Researcher: The binder covers a mostly helical face of a bacterial anti-sigma factor antagonist, where a hydrophobic patch lies beside polar and positively charged side chains. The binder is a 94-residue minibinder.

The target sequence, which may be one domain of the protein, is: MALKMTNREVDGVSVVALDGRIVLGEESNALREKVKGLISAGKKKIVLNMDNVTFIDSAGLGTLVAAHHSAKSQGAGLRLCHLGSKFQEVLQITKLMTVFDVYNTEAEAVASFSK

The starting design is: SSRARRRLERRLDRIDDRFQREAGSFFDGRFRRLRAVARRADDDDDDDDDDDDDYRSASDELRRIRAEMGREFERMERNYDREVEEEERRAANE

Computed backbone of the complex, before any changes:
Amino acid sequence: MALKMTNREVDGVSVVALDGRIVLGEESNALREKVKGLISAGKKKIVLNMDNVTFIDSAGLGTLVAAHHSAKSQGAGLRLCHLGSKFQEVLQITKLMTVFDVYNTEAEAVASFSK
Amino acid sequence: SSRARRRLERRLDRIDDRFQREAGSFFDGRFRRLRAVARRADDDDDDDDDDDDDYRSASDELRRIRAEMGREFERMERNYDREVEEEERRAANE
């Protein structure tokens, strides 16, 4: 699997560092299960740190969209931070910047749950 | 009850899985075209024999595709919300 995910807690926020590729198959399924598992464990504040994400295909984008809405429907929040230039381009082209809650840094994303 | 809660969780999981696949297919069917149009809109400004109609046409097409995608995606989002609400109501009545 070309995606590694590591969890930590920062000020009551679950931060998942994503490293590698978010693509169709095991990677997208694992990301979905990670977010689902955090919510099932009662974690309502989730940040995906994308600093080391090197590629996202259409299925990966769909997985992120679905994770966002699944979290929202369950009273949880999902934030993205440290987007690479190619992913920012995708969000701008698709107008998904209005769907996701995106921040430049992890600290900003974490702080967003305090306001 | 715990039985009703487990049924709700399974039904919501199926809704999430379907939405994930639908969103992925939605983007896959439009992503390649959208990127190509966006590149034409960005690249046309360095062509010395390019006319404004080509640039405006690519920018207009990009705007139309974005608007169409926005409406379609908003409909998908509303459908997702409605399905979740329906399953939550069903579970509350069981």

How do they fit together?

Modeller: Every structure and effect here is a computed prediction, with no experiment to confirm it. The binder's first helix runs from the target's Arg32 and Lys36, across the helix bearing Ser58 to Ser70, to Val90, Ile93 and Thr94. Its second helix meets the target's His69 and the stretch from Gln92 to Val99.

Researcher: What does Met69Phe do in the binder's second helix?

Modeller: Predicted binding is essentially unchanged. Methionine rests against the target's Thr94, and the phenylalanine ring does the same. Elsewhere, the binder's Asp17 loses its packing and salt bridge with the target's Arg32. The starting design remains the best design so far.

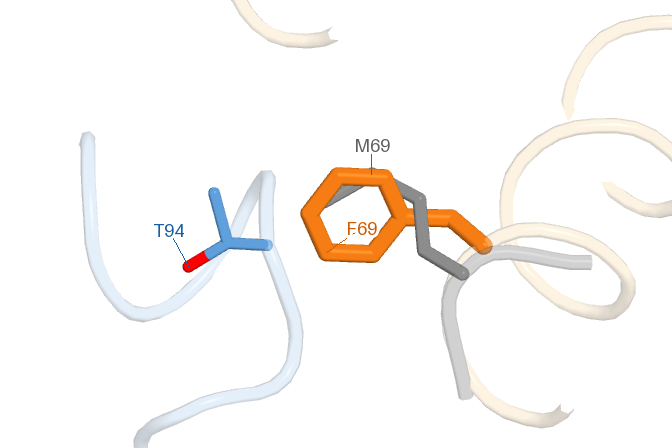
Met69Phe beside the target's Thr94, with the old side chain in gray, the new one in orange and target residues in blue. Throughout, dashed lines are the polar contacts of just the one model drawn; the text follows the consensus of the predictions, so the two can differ.

Researcher: What about Gln20Ser + Arg66Lys?

Modeller: This mutant has weaker predicted binding and is set aside. The binder's Gln20 normally hydrogen-bonds to the target's Arg32 and Thr63 and lies against Thr63 and Ala66. The binder's Arg66 hydrogen-bonds to the target backbone at Gln92 and Ile93. Serine may be too short, and lysine has fewer hydrogen-bond donors than arginine, but the mutant cannot be placed reliably and neither mutation can be singled out.

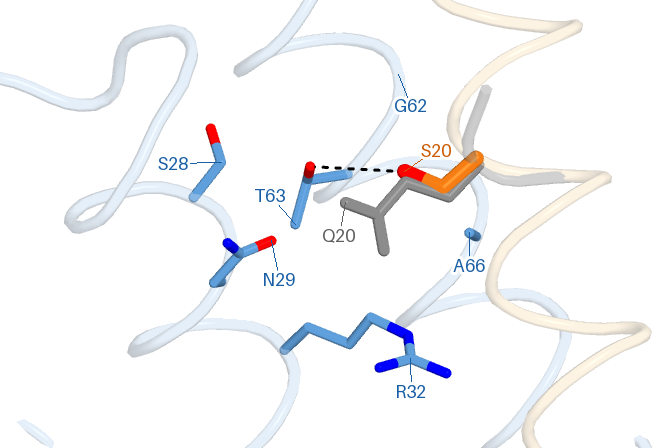
Gln20Ser with target residues including Arg32, Thr63 and Ala66.

Researcher: How does Asp17Asn + Ala38Asn fare?

Modeller: Predicted binding weakens, so neither is kept. On the binder's first helix, Asn17 hydrogen-bonds to the target's Arg32 where aspartate made a salt bridge. Ala38 sat against the target's Ile93, whereas Asn38 finds no lasting partner. Losing the charge pair or putting a polar group by a hydrophobic surface could each be responsible.

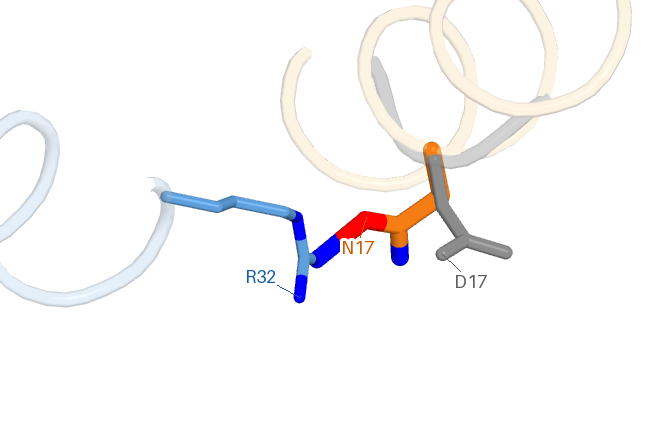
Asp17Asn beside the target's Arg32.

Researcher: And Asp16Ser on its own?

Modeller: It also gives weaker predicted binding and is dropped. The binder's Asp16 hydrogen-bonds to the target's Ser70, while the shorter serine only grazes Arg32, Ala66 and Ser70. The binder's Phe31 gains contact with the target's Leu61, but its Ala23 leaves the target's Gly62. I infer that position 16 needs enough reach to make that hydrogen bond.

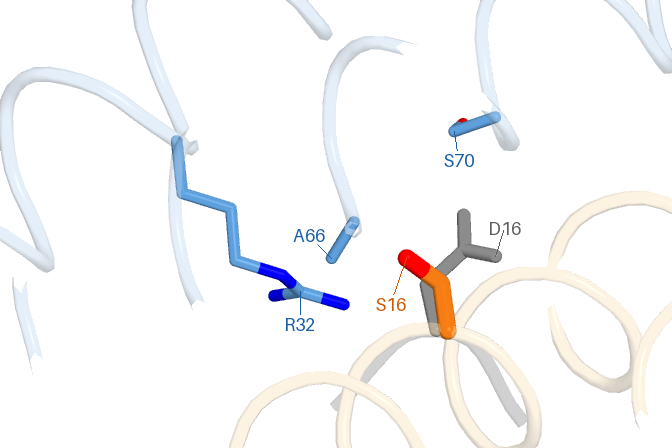
Asp16Ser with the target's Arg32, Ala66 and Ser70.

Researcher: What happens with Tyr80Gln + Glu88Arg, late in the second helix?

Modeller: The mutant's predicted binding is weaker, and the starting design stays. The binder's Tyr80 lies against the target's His69, and its Glu88 just brushes the target's Ser73. One mutation removes an aromatic ring and the other reverses a charge. The ring is the likelier loss, given its firmer contact, but there is no dependable arrangement of the mutant to inspect.

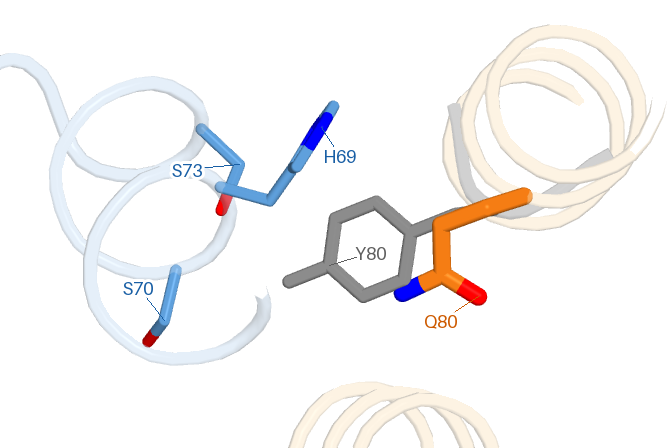
Tyr80Gln with the target's His69, Ser70 and Ser73.

Researcher: What about Arg35Phe + Asp42Arg in the first helix?

Modeller: Predicted binding is much stronger. Arg35 hardly reached the target's Val90, whereas Phe35 settles against both Val90 and Ile93, which suit a nonpolar ring. Asp42 had no regular partner, and Arg42 forms a salt bridge with the target's Glu89. The binder's Phe31 also picks up the target's Leu61, while its Met69 comes away from Thr94. Either mutation, or both, could drive the gain. They are carried forward together as the best design so far.

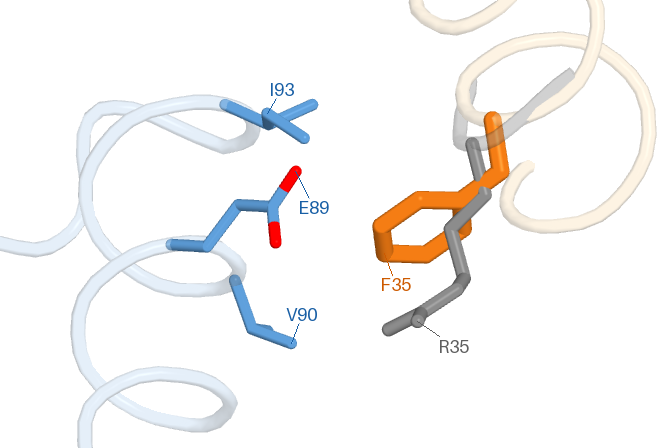
Arg35Phe with the target's Glu89, Val90 and Ile93.

Researcher: On that background, what does Gln20Leu + Tyr80Phe do?

Modeller: It makes predicted binding far weaker and is discarded. Leucine cannot supply Gln20's hydrogen bonds to the target's Arg32 and Thr63, and phenylalanine removes the hydroxyl from the ring beside the target's His69. The mutant's position on the target is too uncertain to show what happens at either site.

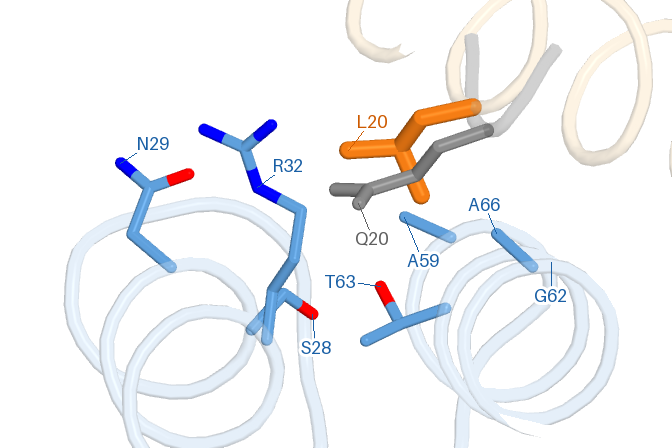
Gln20Leu with target residues including Arg32, Thr63 and Ala66.

Researcher: And Gly24Pro + Phe73Leu?

Modeller: Here too, predicted binding is much weaker, with no trustworthy placement. The binder's Gly24 skims the target's Ser58, Ala59 and Gly62, and a proline there could distort the first helix. Phe73, on the second helix, covers the target's Val65 and Leu96, a space leucine may fill less well. Both explanations are plausible, and neither mutation is kept.

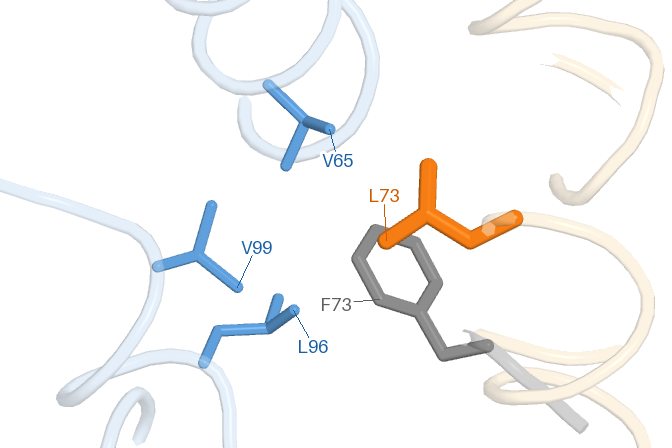
Phe73Leu with the target's Val65, Leu96 and Val99.

Researcher: What does Tyr80Phe do alone?

Modeller: Predicted binding becomes far weaker, so tyrosine stays. The new ring still lies against the target's His69. Elsewhere, the binder's Asp16 trades its hydrogen bond to the target's Ser70 for a salt bridge with Arg32. The hydroxyl seems to matter, though it has no identified hydrogen bond to the target and the contacts do not explain so large an effect. This also means the earlier pair's result cannot be pinned on Gln20Leu.

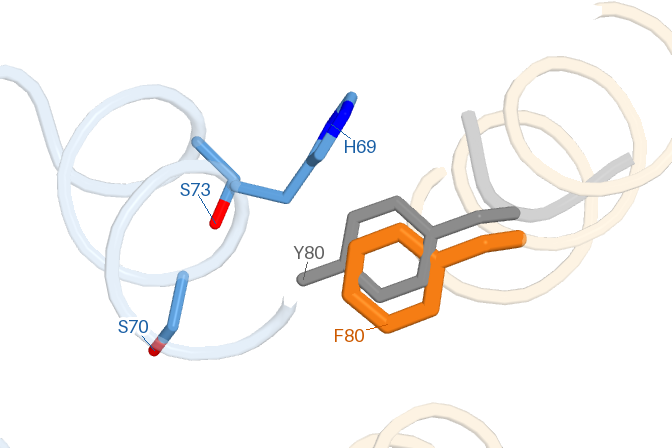
Tyr80Phe with the target's His69, Ser70 and Ser73.

Researcher: How about Ala67Trp in the second helix?

Modeller: There is no appreciable change in predicted binding. Neither alanine nor tryptophan makes lasting contact with the target, so the extra bulk apparently has nothing to engage. The best design so far keeps its alanine.

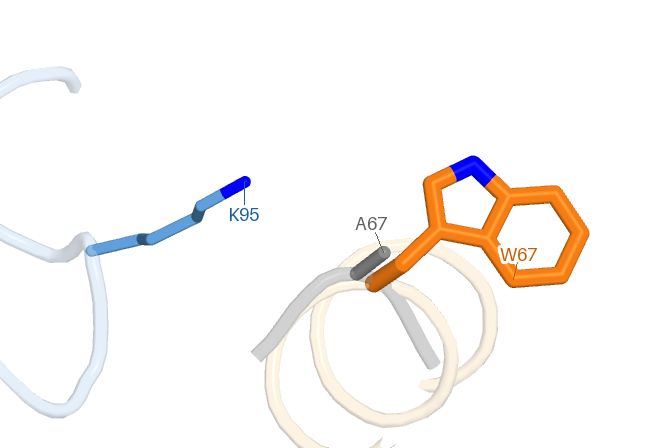
Ala67Trp with the target's Lys95.

Researcher: What comes of Phe27Leu + Tyr80Gln?

Modeller: Much weaker predicted binding, and the pair is left behind. The binder's Phe27 sits centrally, against the target's Ser58, Leu61, Gly62, Val65 and Leu96, and leucine offers less surface to spread over them. Gln80 again removes the tyrosine beside the target's His69. The mutant's placement is unresolved, and since position 80 is already sensitive, the cost of Leu27 is unknown.

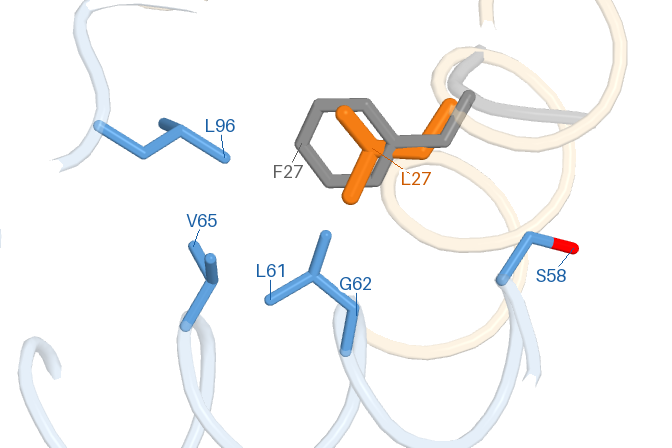
Phe27Leu with the target's Ser58, Leu61, Gly62, Val65 and Leu96.

Researcher: And Gln20Glu + Phe27Arg?

Modeller: This mutant's predicted binding is far weaker, so it is not retained. Glutamate might pair with the target's Arg32, but it gives up glutamine's ability to donate hydrogen bonds. Arginine brings a charge to the largely nonpolar site that Phe27 fills, around the target's Leu61, Val65 and Leu96. I suspect that burying it is costly, but no reliable complex emerges and the effects cannot be separated.

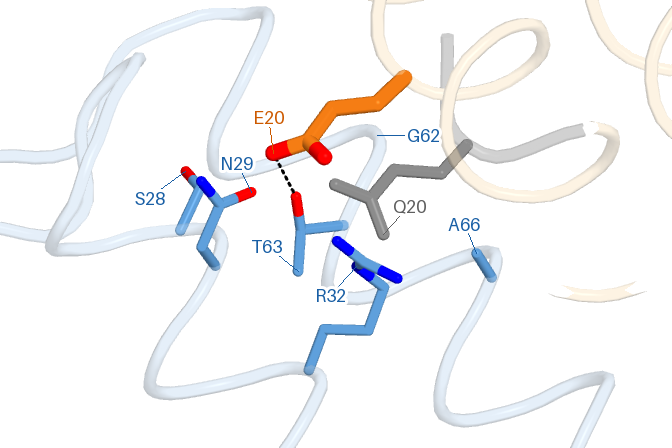
Gln20Glu with target residues including Arg32, Thr63 and Ala66.

Researcher: What does Met69Phe do now that Phe35 and Arg42 are present?

Modeller: This time predicted binding is stronger. In this background the binder's Met69 has no steady hold on the target, and Phe69 restores contact with the target's Thr94. That may be why the same mutation was neutral earlier, when methionine already made the contact. It joins the other two in the best design so far.

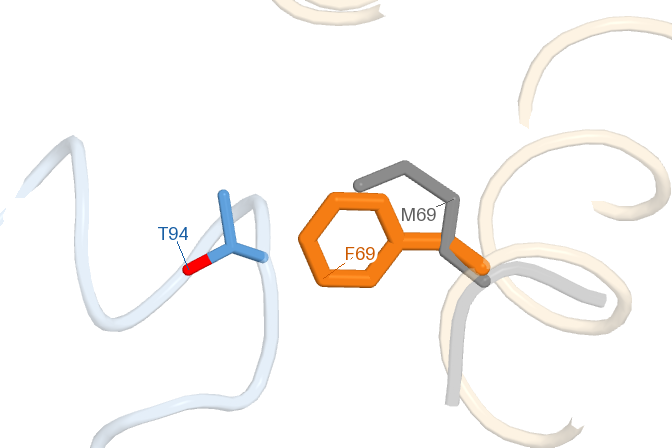
Met69Phe beside the target's Thr94.

Researcher: What about Leu34Tyr in the first helix?

Modeller: Predicted binding is much weaker, and leucine stays. Leu34 fits against the target's Ile93 and Thr94, while tyrosine keeps only Ile93. The binder's Phe35 loses the target's Val90, and its Arg66 loses both the hydrogen bond to the Ile93 backbone and contact with Lys95. The binder's Phe27 and Phe69 gain contacts with the target's Thr94 and Ile93, respectively, without making up the loss. The larger, more polar side chain probably disturbs a snug cluster.

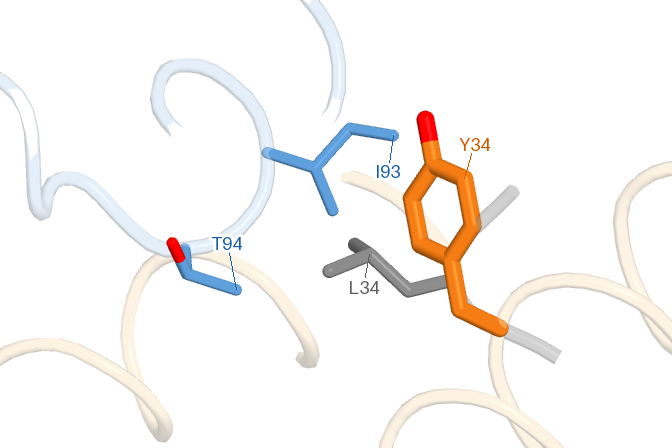
Leu34Tyr with the target's Ile93 and Thr94.

Researcher: How does Asp16Asn + Gln20Leu turn out?

Modeller: Far weaker predicted binding rules this pair out. Asparagine could in principle keep Asp16's hydrogen bond to the target's Ser70, though it lacks the charge. Leucine cannot replace Gln20's bonds to the target's Arg32 and Thr63. Weakening this polar region is a reasonable explanation, but the mutant's modelled position is too doubtful to confirm it or divide the blame.

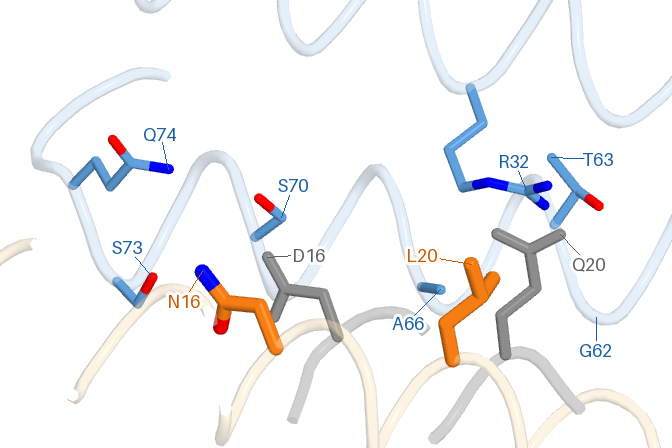
Asp16Asn + Gln20Leu with target residues including Arg32, Thr63, Ala66 and Ser70.

Researcher: And Gly24His + Arg66Glu?

Modeller: Predicted binding is much weaker, and neither is adopted. The binder's His24 makes fuller contact than glycine, lying against the target's Leu24, Ser58 and Ala59. Glu66, however, only brushes the target's Ile93 and Lys95, and Arg66's backbone hydrogen bonds to Gln92 and Ile93 are gone. Arginine sits close to the like-charged Lys95, yet the opposite charge makes no salt bridge there. The lost hydrogen bonds may explain the result, though crowding by histidine could contribute.

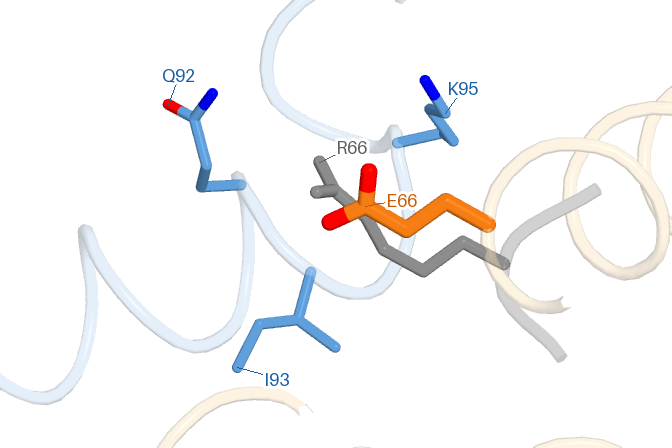
Arg66Glu with the target's Gln92, Ile93 and Lys95.

Researcher: Which design is best overall?

Modeller: The one carrying Arg35Phe + Asp42Arg + Met69Phe. Its predicted binding is much stronger than the starting design's, and its interface is modelled with confidence.

Its sequence is: SSRARRRLERRLDRIDDRFQREAGSFFDGRFRRLFAVARRARDDDDDDDDDDDDYRSASDELRRIRAEFGREFERMERNYDREVEEEERRAANE

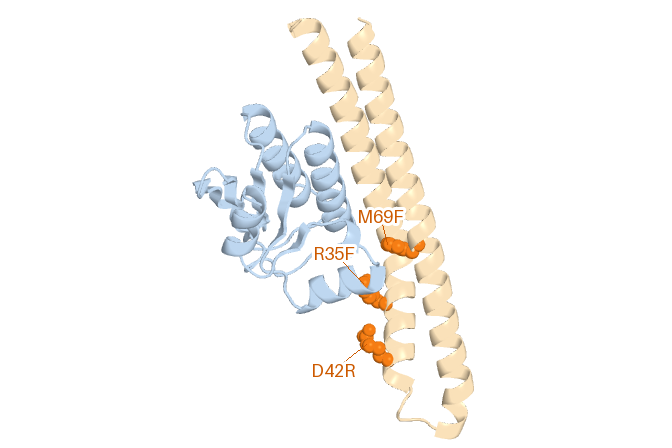
The whole final complex, with the target in pale blue, the binder in pale orange and the side chains that differ from the start as orange spheres.

Researcher: So what does this target want from a binder?

Modeller: The predictions favor a well-fitted hydrophobic core. The binder's Phe27 and Phe73 cover the target's Val65 and Leu96, while Phe31, Leu34, Phe35 and Phe69 gather around the target's Val90, Ile93 and Thr94. Phe35 arrived with Arg42, whose salt bridge to the target's Glu89 does not persist in the final complex, so their individual contributions remain open.

Around that core, they favor polar side chains with the reach to find their partners. The binder's Asp13 pairs with the target's Arg32 and Lys36, Asp16 with Ser70, Gln20 with Arg32 and Thr63, and Arg66 with the Gln92 and Ile93 backbone. The target's His69 is met by the binder's Phe19, Glu77 and Tyr80.

The clearest things to avoid in the binder are serine at 16, tyrosine at 34 and loss of the hydroxyl at 80, each of which weakens predicted binding alone. Replacing Gln20, Gly24, Phe27, Arg66 or Phe73 also looks unfavorable, though that evidence comes only from paired mutations. Added bulk that never meets the target, as at 67, brings no predicted benefit.